A nanobody against proteasome assembly chaperone 4

The nanobody covers a largely nonpolar surface of proteasome assembly chaperone 4, formed by several beta strands and their neighbouring loops. All structures and binding effects described here come from computation, not experiment.

Target sequence: MEEKQRRERIQGGSPRHAPEGAATPGISLHDFSGRAGEQLAHFHVMRLRDSLFLWVGAEPALRSLAVAMCSPHDSIPVSTSLLGDASDTTSNSLAQRLAKKTKKQVFVSYNLPNTDSSFMLHIENRIKEEMKAFPEKF

Starting nanobody sequence: QVQLVESGGGLVQAGGSLRLSCVVSGSISDTIFMGWYRQAPGKQRELVAAIILGIILVYVDSVKGRFTISKDNAKKTVYLQMNSLKPEDTADYFCNLIYGSNVLRRVWGQGTQVTVSS

Computed backbone of the complex, before any changes:
Amino acid sequence: MEEKQRRERIQGGSPRHAPEGAATPGISLHDFSGRAGEQLAHFHVMRLRDSLFLWVGAEPALRSLAVAMCSPHDSIPVSTSLLGDASDTTSNSLAQRLAKKTKKQVFVSYNLPNTDSSFMLHIENRIKEEMKAFPEKF
Amino acid sequence: QVQLVESGGGLVQAGGSLRLSCVVSGSISDTIFMGWYRQAPGKQRELVAAIILGIILVYVDSVKGRFTISKDNAKKTVYLQMNSLKPEDTADYFCNLIYGSNVLRRVWGQGTQVTVSS
């Protein structure tokens, strides 16, 4: 049996990748890290065809989840929240920005405690840097 | 037009098991999200478990290790196996699908009641 991609699983209610069969074409996994101030952030990315799943956090957690995609008739991506406090729009906003950038359907689970807008800009910029360095992973 | 019909709810003693089914009357091939939500009286509807992009399994902490989400593409059915049920699992359970071909199209079922007695 092929080795499983263990980093797709995020403990504490986190997503699980189904056991890999003989082939799963078009699936790409990419993990990276970055510092924003004193916070070390971990990023887990899965690309499947025209869809992306991005998890950001420090510890295994699933605090919020949102999905966004570009509308053919609107310049602002549509989005909806799938999990989390209604007042927490962090995953939604990040998903919209990444959907606009990539033109893909983007799921985001943001799990860092800091949701300040300047901090979020650093997180977004780190993701964009990684997209530039490894475009095939996004 | 897609319709979702949930079944499998009922009354069960704490520690017991139930399996919920969600039968889809349309295509499931363009779904990007298949989820089970629950809503207890006086509370907001909350996610319980989901299948994202057909392969990523997601569970909230309160059900991890006890509930299992799965699908059967041939039967166009999404399942929620619920084991080790607790009184706090008492709620209406709703199936939800999201299609992402042109716009995000979210479809809900009408729900099935689960009651867990102590």

Numbering runs sequentially along each chain, not by an antibody scheme. At the start, the binder's CDR2 loop covers target Met46, Phe53 and Phe107, while CDR3 reaches the strands bearing Val67 and Thr80. Every substitution is in the binder, and each candidate is made from and compared with the best design so far.

The first candidate is I55W, in CDR2, where isoleucine rests against target Ile27 and Met46. Predicted affinity falls sharply, and no reliable binding arrangement emerges. The indole ring may be too bulky for this site.

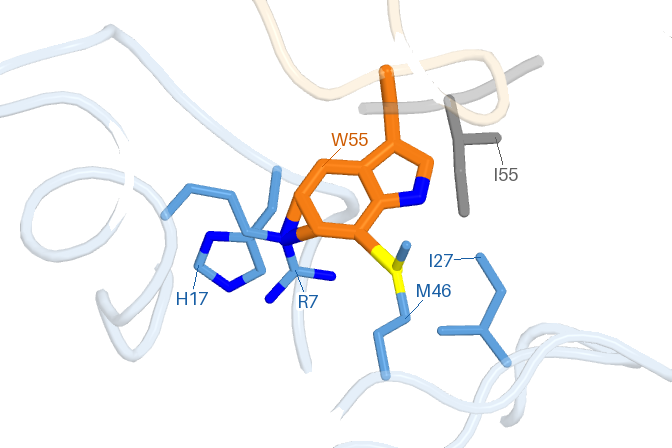
I55W near target Ile27 and Met46, with the old side chain gray, the new one orange and target residues blue. Only one of the repeated predictions is pictured each time, with dashes for its possible hydrogen bonds; a bond that most other predictions lack is treated as absent in the text.

Next comes I32V/V58H/G100T. Ile32 in CDR1 contacts target Phe107, Val58 in CDR2 contacts Leu62, and the backbone of Gly100 in CDR3 hydrogen-bonds to Gln105. The modelled interaction gets much weaker. With the complex uncertain and three positions changed, the cause cannot be assigned.

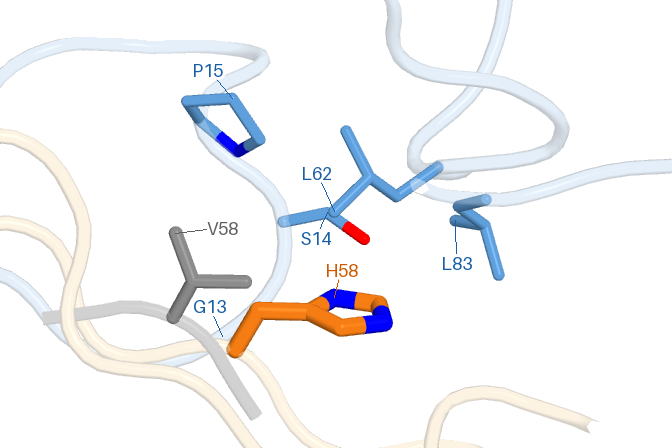
V58H with target Pro15, Leu62 and Leu83.

Y59R replaces a CDR2 tyrosine that only grazes target Leu62. Predicted affinity rises, and this becomes the best design so far. The new arginine lies near target Arg16, where like charges should repel, so the contacts do not explain the gain.

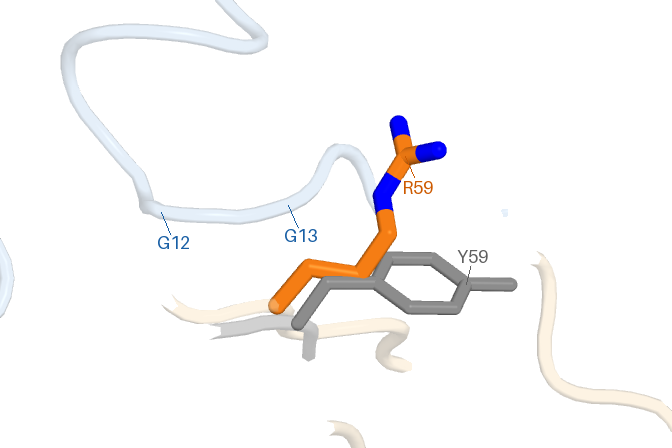
Y59R with target Gly12 and Gly13.

L57Q alters a CDR2 leucine lying against target Arg16. The modelled interaction gets weaker, and leucine stays. Glutamine merely brushes target Gln11, perhaps giving up nonpolar contact without finding a good polar partner.

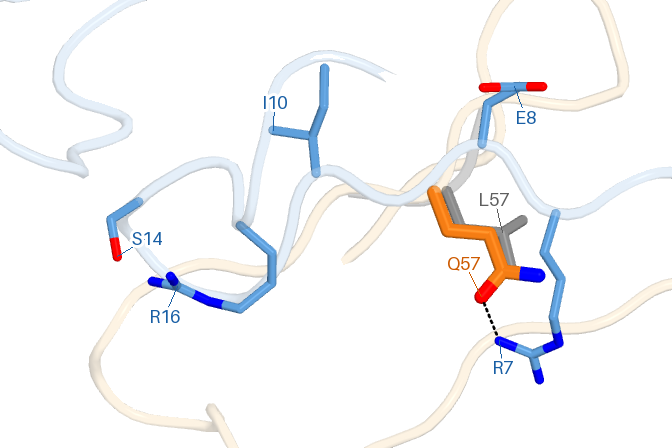
L57Q with target Arg7, Ser14 and Arg16.

I32V is now tested alone, on an isoleucine that touches target Gln105 and Phe107. Predicted affinity falls steeply. Valine keeps only the Phe107 contact, the binder moves, and its Leu104 loses target Ser79. Valine seems too short to reach Gln105, and its side chain offers no hydrogen bond in exchange.

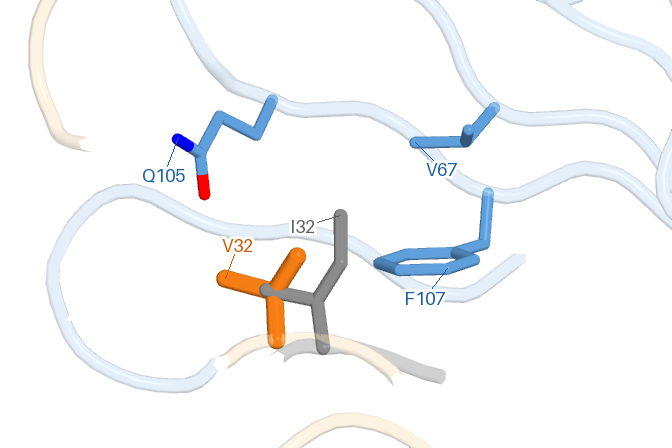
I32V with target Val67, Gln105 and Phe107.

L104I changes a CDR3 leucine nestled among target Val67, Met69, Val78 and Ser79. The modelled interaction is far weaker. Isoleucine trades Val67 for Thr80, and as the binder repositions, its Ile52 leaves target Leu65 and its Gly100 loses the bond to Gln105. The two side chains are isomers, so the site probably selects for shape as well as hydrophobicity.

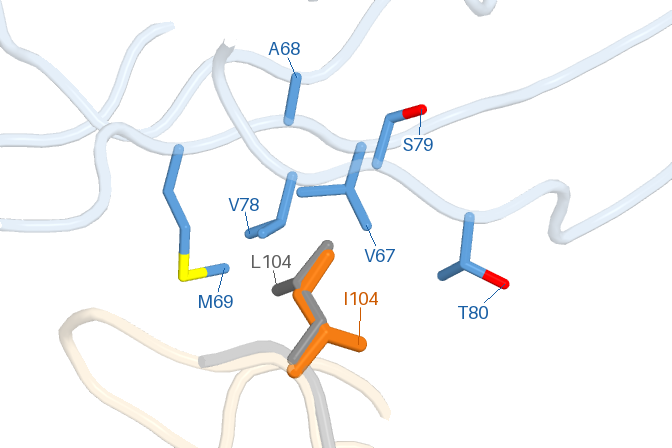
L104I with target Val67, Met69, Val78 and Thr80.

In F33W/V58Q/L104F, the original Phe33 of CDR1 contacts target Leu82, Val58 skims Leu62, and Leu104 occupies the site just described. Predicted affinity drops by a wide margin. Trp33 adds target Leu65, Phe104 adds Ala68 and Thr80, and Gln58 finds no consistent partner. Meanwhile binder Ile52, Leu53 and Ile56 each lose a contact. The larger rings may lever CDR2 out of place, though no substitution is isolated.

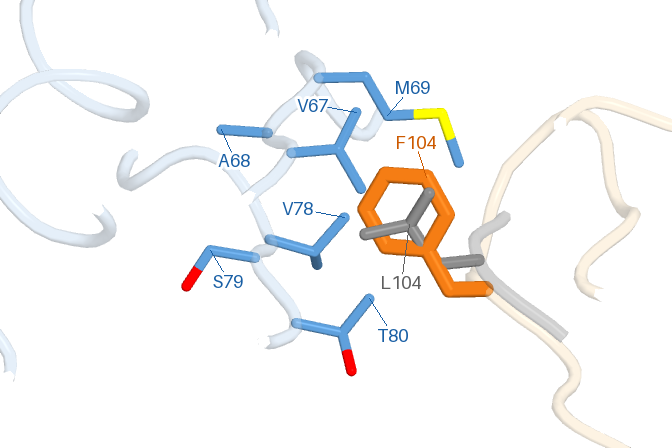
L104F with target Val67, Ala68, Met69 and Thr80.

I52R changes the CDR2 residue that sits against target Phe53, Leu65 and Phe107. The modelled interaction gets much weaker, with no dependable placement of the binder. Burying a charge among three nonpolar side chains is likely to be costly.

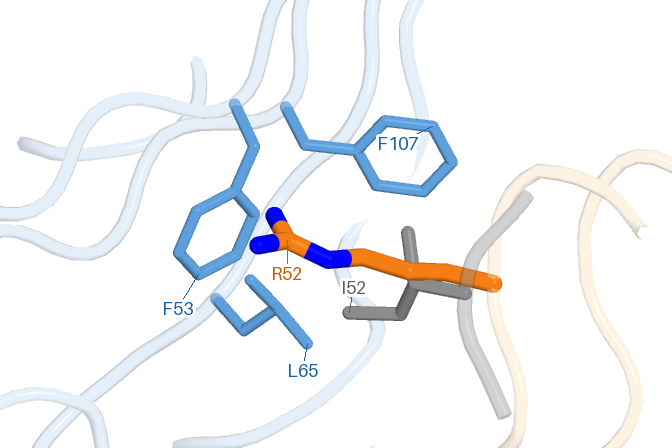
I52R, laid onto the earlier design's pose, with target Phe53, Leu65 and Phe107.

The next candidate is L53H/V58H/N102M. Leu53 in CDR2 contacts target Leu48, Ser51 and Phe107, Val58 is marginally in touch with Leu62, and Asn102 in CDR3 skirts Met69, Ser71 and Pro72. Predicted affinity falls greatly. His53 hydrogen-bonds to target Ser51 and Gln105, His58 forms a backbone hydrogen bond with Gln11, and Met102 meets Pro72. The binder settles differently, gaining contacts with target Leu62 and Leu83, but its Ile52 loses Leu65 and its Ile56 loses Met46 and Phe53. The new bonds apparently cannot repay that lost packing.

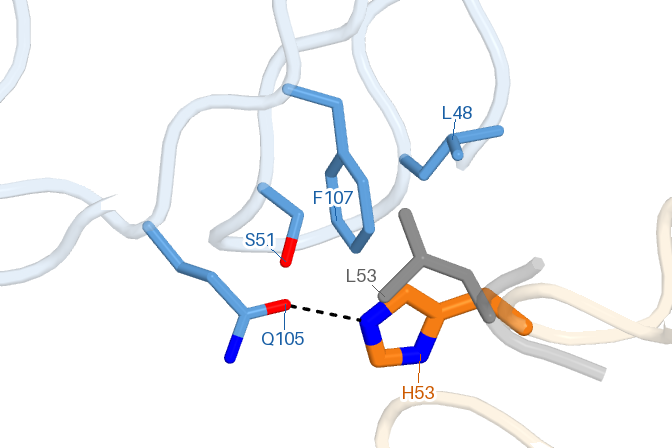
L53H with target Leu48, Ser51, Gln105 and Phe107.

F33L/I55S/V58Q replaces Phe33 beside target Leu82, Ile55 against His17, Ile27, Met46 and Leu48, and Val58 at the edge of Leu62. A much weaker interaction is predicted, and the model gives no trustworthy complex. Loss of nonpolar surface is a plausible cause, but the three effects cannot be separated.

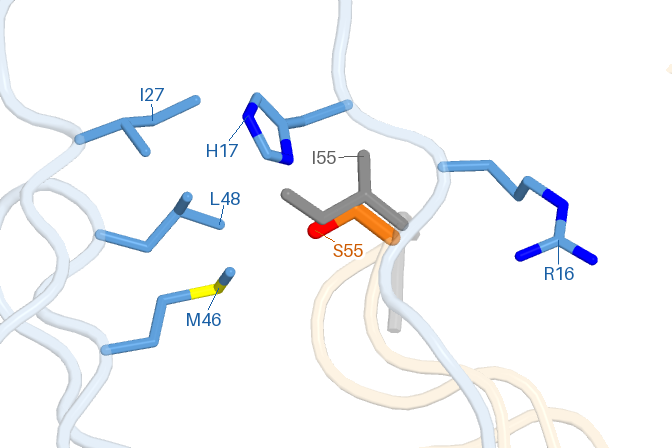
I55S, laid onto the earlier design's pose, with target His17, Ile27, Met46 and Leu48.

N102L changes only the asparagine lying loosely by target Met69, Ser71 and Pro72. Predicted affinity falls sharply. Leucine makes just faint contact with Met69, Cys70 and Pro72, while binder Leu104 loses target Ser79. Asparagine may help shape CDR3, although the contacts hardly account for so large an effect.

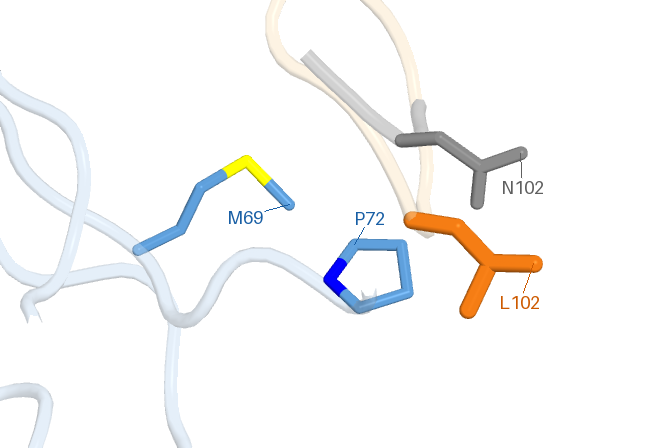
N102L with target Met69 and Pro72.

I56T alters the CDR2 isoleucine that covers target Pro15, Met46 and Phe53. The modelled interaction gets far weaker, leaving the binder's position uncertain. Threonine is smaller and brings a hydroxyl group, which probably suits this oily patch poorly.

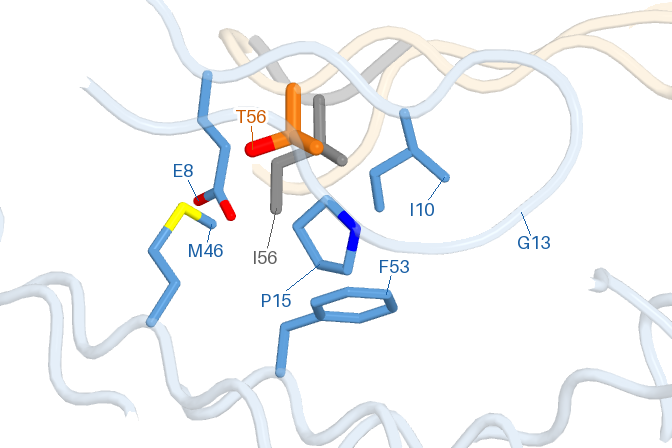
I56T with target Pro15, Met46 and Phe53.

I32S returns to the isoleucine beside target Gln105 and Phe107. The modelled interaction gets stronger, and the substitution joins Y59R in the best design so far. Serine hydrogen-bonds to Gln105 and still touches Phe107. Binder Gly100 loses its own bond to Gln105, while Leu53 gains target Met46. Serine and valine both shorten the side chain, so the hydroxyl group probably explains their opposite outcomes.

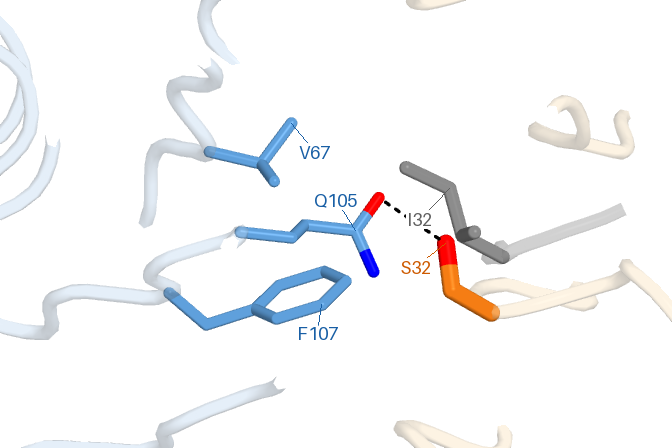
I32S with target Val67, Gln105 and Phe107.

S32Q/I98V/S101Y replaces that hydrogen-bonding serine and two CDR3 residues: Ile98, lightly touching target Val67, Thr80 and Leu82, and Ser101, grazing Met69. Predicted affinity falls a long way. The binder is displaced, and Gln32 contacts Gln105 and Phe107 without the hydrogen bond. Val98 only brushes Leu82, as Tyr101 does Met69. The missing bond may matter, but the other substitutions could also contribute.

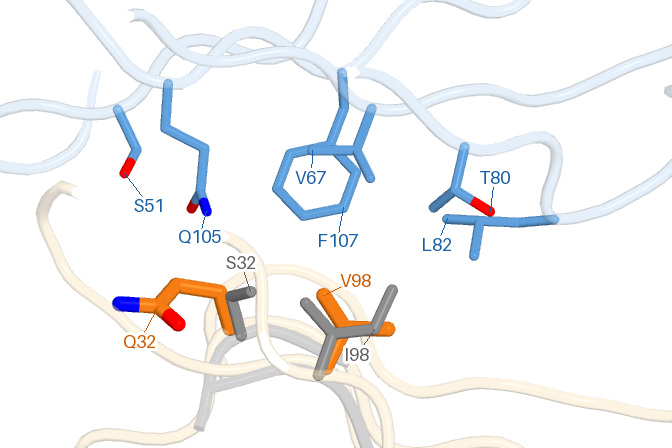
S32Q and I98V with target Val67, Leu82, Gln105 and Phe107.

L57T revisits Leu57, which by now has no persistent contact with the target. Predicted affinity is essentially unchanged, and leucine is retained. Threonine only skims target Arg9 and Pro15, suggesting that little is at stake here in this background.

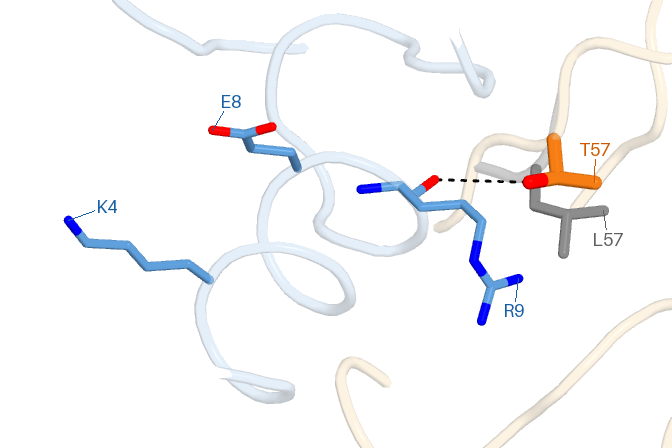
L57T with target Lys4, Glu8 and Arg9.

In I55V/I56L/S101D, the original Ile55 contacts target Ile27 and Met46, Ile56 contacts Met46 and Phe53, and Ser101 lies at the fringe of Met69. Predicted affinity rises, and all three substitutions are carried forward. Each new residue keeps its predecessor's partners, and binder Leu53 picks up target Leu48. Modest reshaping that keeps CDR2 aliphatic may improve its fit, but Asp101 could equally be responsible.

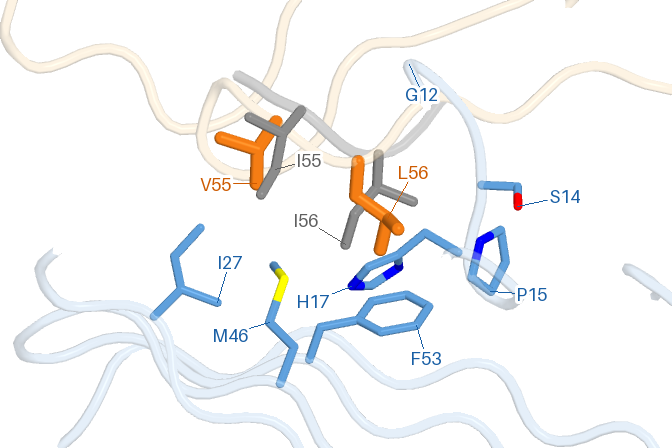
I55V and I56L with target Ile27, Met46 and Phe53.

F33I/L53V/L56Y changes Phe33 against target Leu82 and Phe107, Leu53 against Met46, Leu48, Ser51 and Phe107, and Leu56 against Met46 and Phe53. The modelled interaction gets much weaker, and no convincing complex forms. Shrinking two side chains while enlarging a third may spoil the fit, though their individual roles are unresolved.

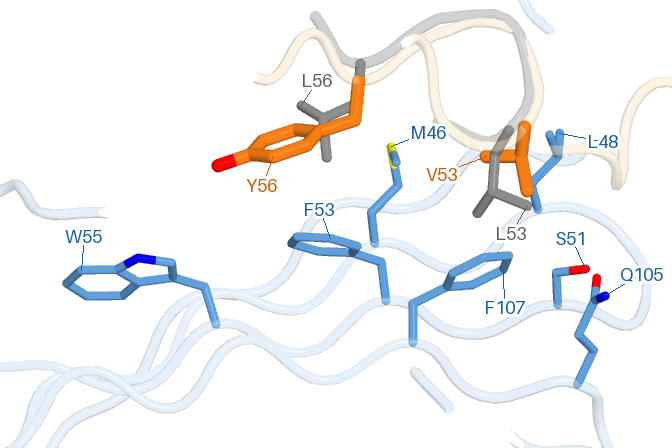
L53V and L56Y with target Met46, Leu48, Phe53 and Phe107.

The best design overall is I32S/I55V/I56L/Y59R/S101D. Its predicted affinity is far above that of the starting nanobody, and its interface is modelled with confidence.

Final nanobody sequence: QVQLVESGGGLVQAGGSLRLSCVVSGSISDTSFMGWYRQAPGKQRELVAAIILGVLLVRVDSVKGRFTISKDNAKKTVYLQMNSLKPEDTADYFCNLIYGDNVLRRVWGQGTQVTVSS

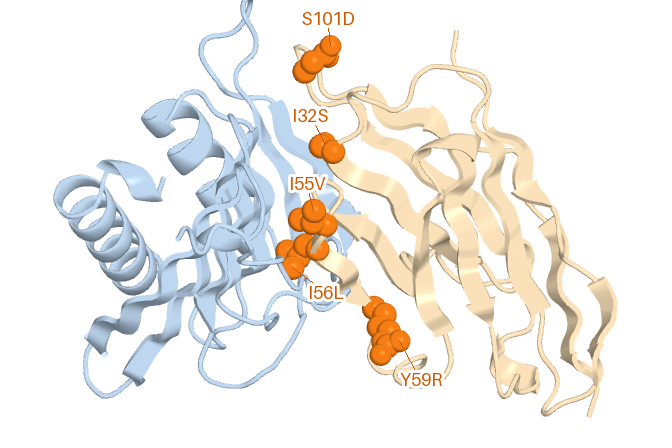
The final complex, with the target pale blue, the binder pale orange and side chains that differ from the start as orange spheres.

For this target, the predictions favor a closely fitted aliphatic CDR2. Binder Ile52 covers target Phe53, Leu65 and Phe107, Leu53 spans Met46, Leu48, Ser51 and Phe107, and Val55 and Leu56 flank Met46. Leucine is preferred at binder position 104, among target Val67, Met69, Val78 and Ser79, and a small hydrogen-bonding serine at 32, beside Gln105. Binder Phe33 against target Leu82 and Phe107 is retained, although it is never varied alone. The interface also includes binder Leu47 against target Leu83, Val58 against Leu62, and hydrogen bonds from Tyr37 and Arg106 to the backbone of Leu82 and Ser81. Arginine at 59 and asparagine at 102 are favored for reasons the contacts leave unclear.

The predictions argue against charge at binder position 52, a bulky ring at 55, a small polar residue at 56, valine at 32, glutamine at 57, leucine at 102 and isoleucine at 104. They also disfavor adding contacts at the expense of the nonpolar packing that CDR2 already makes.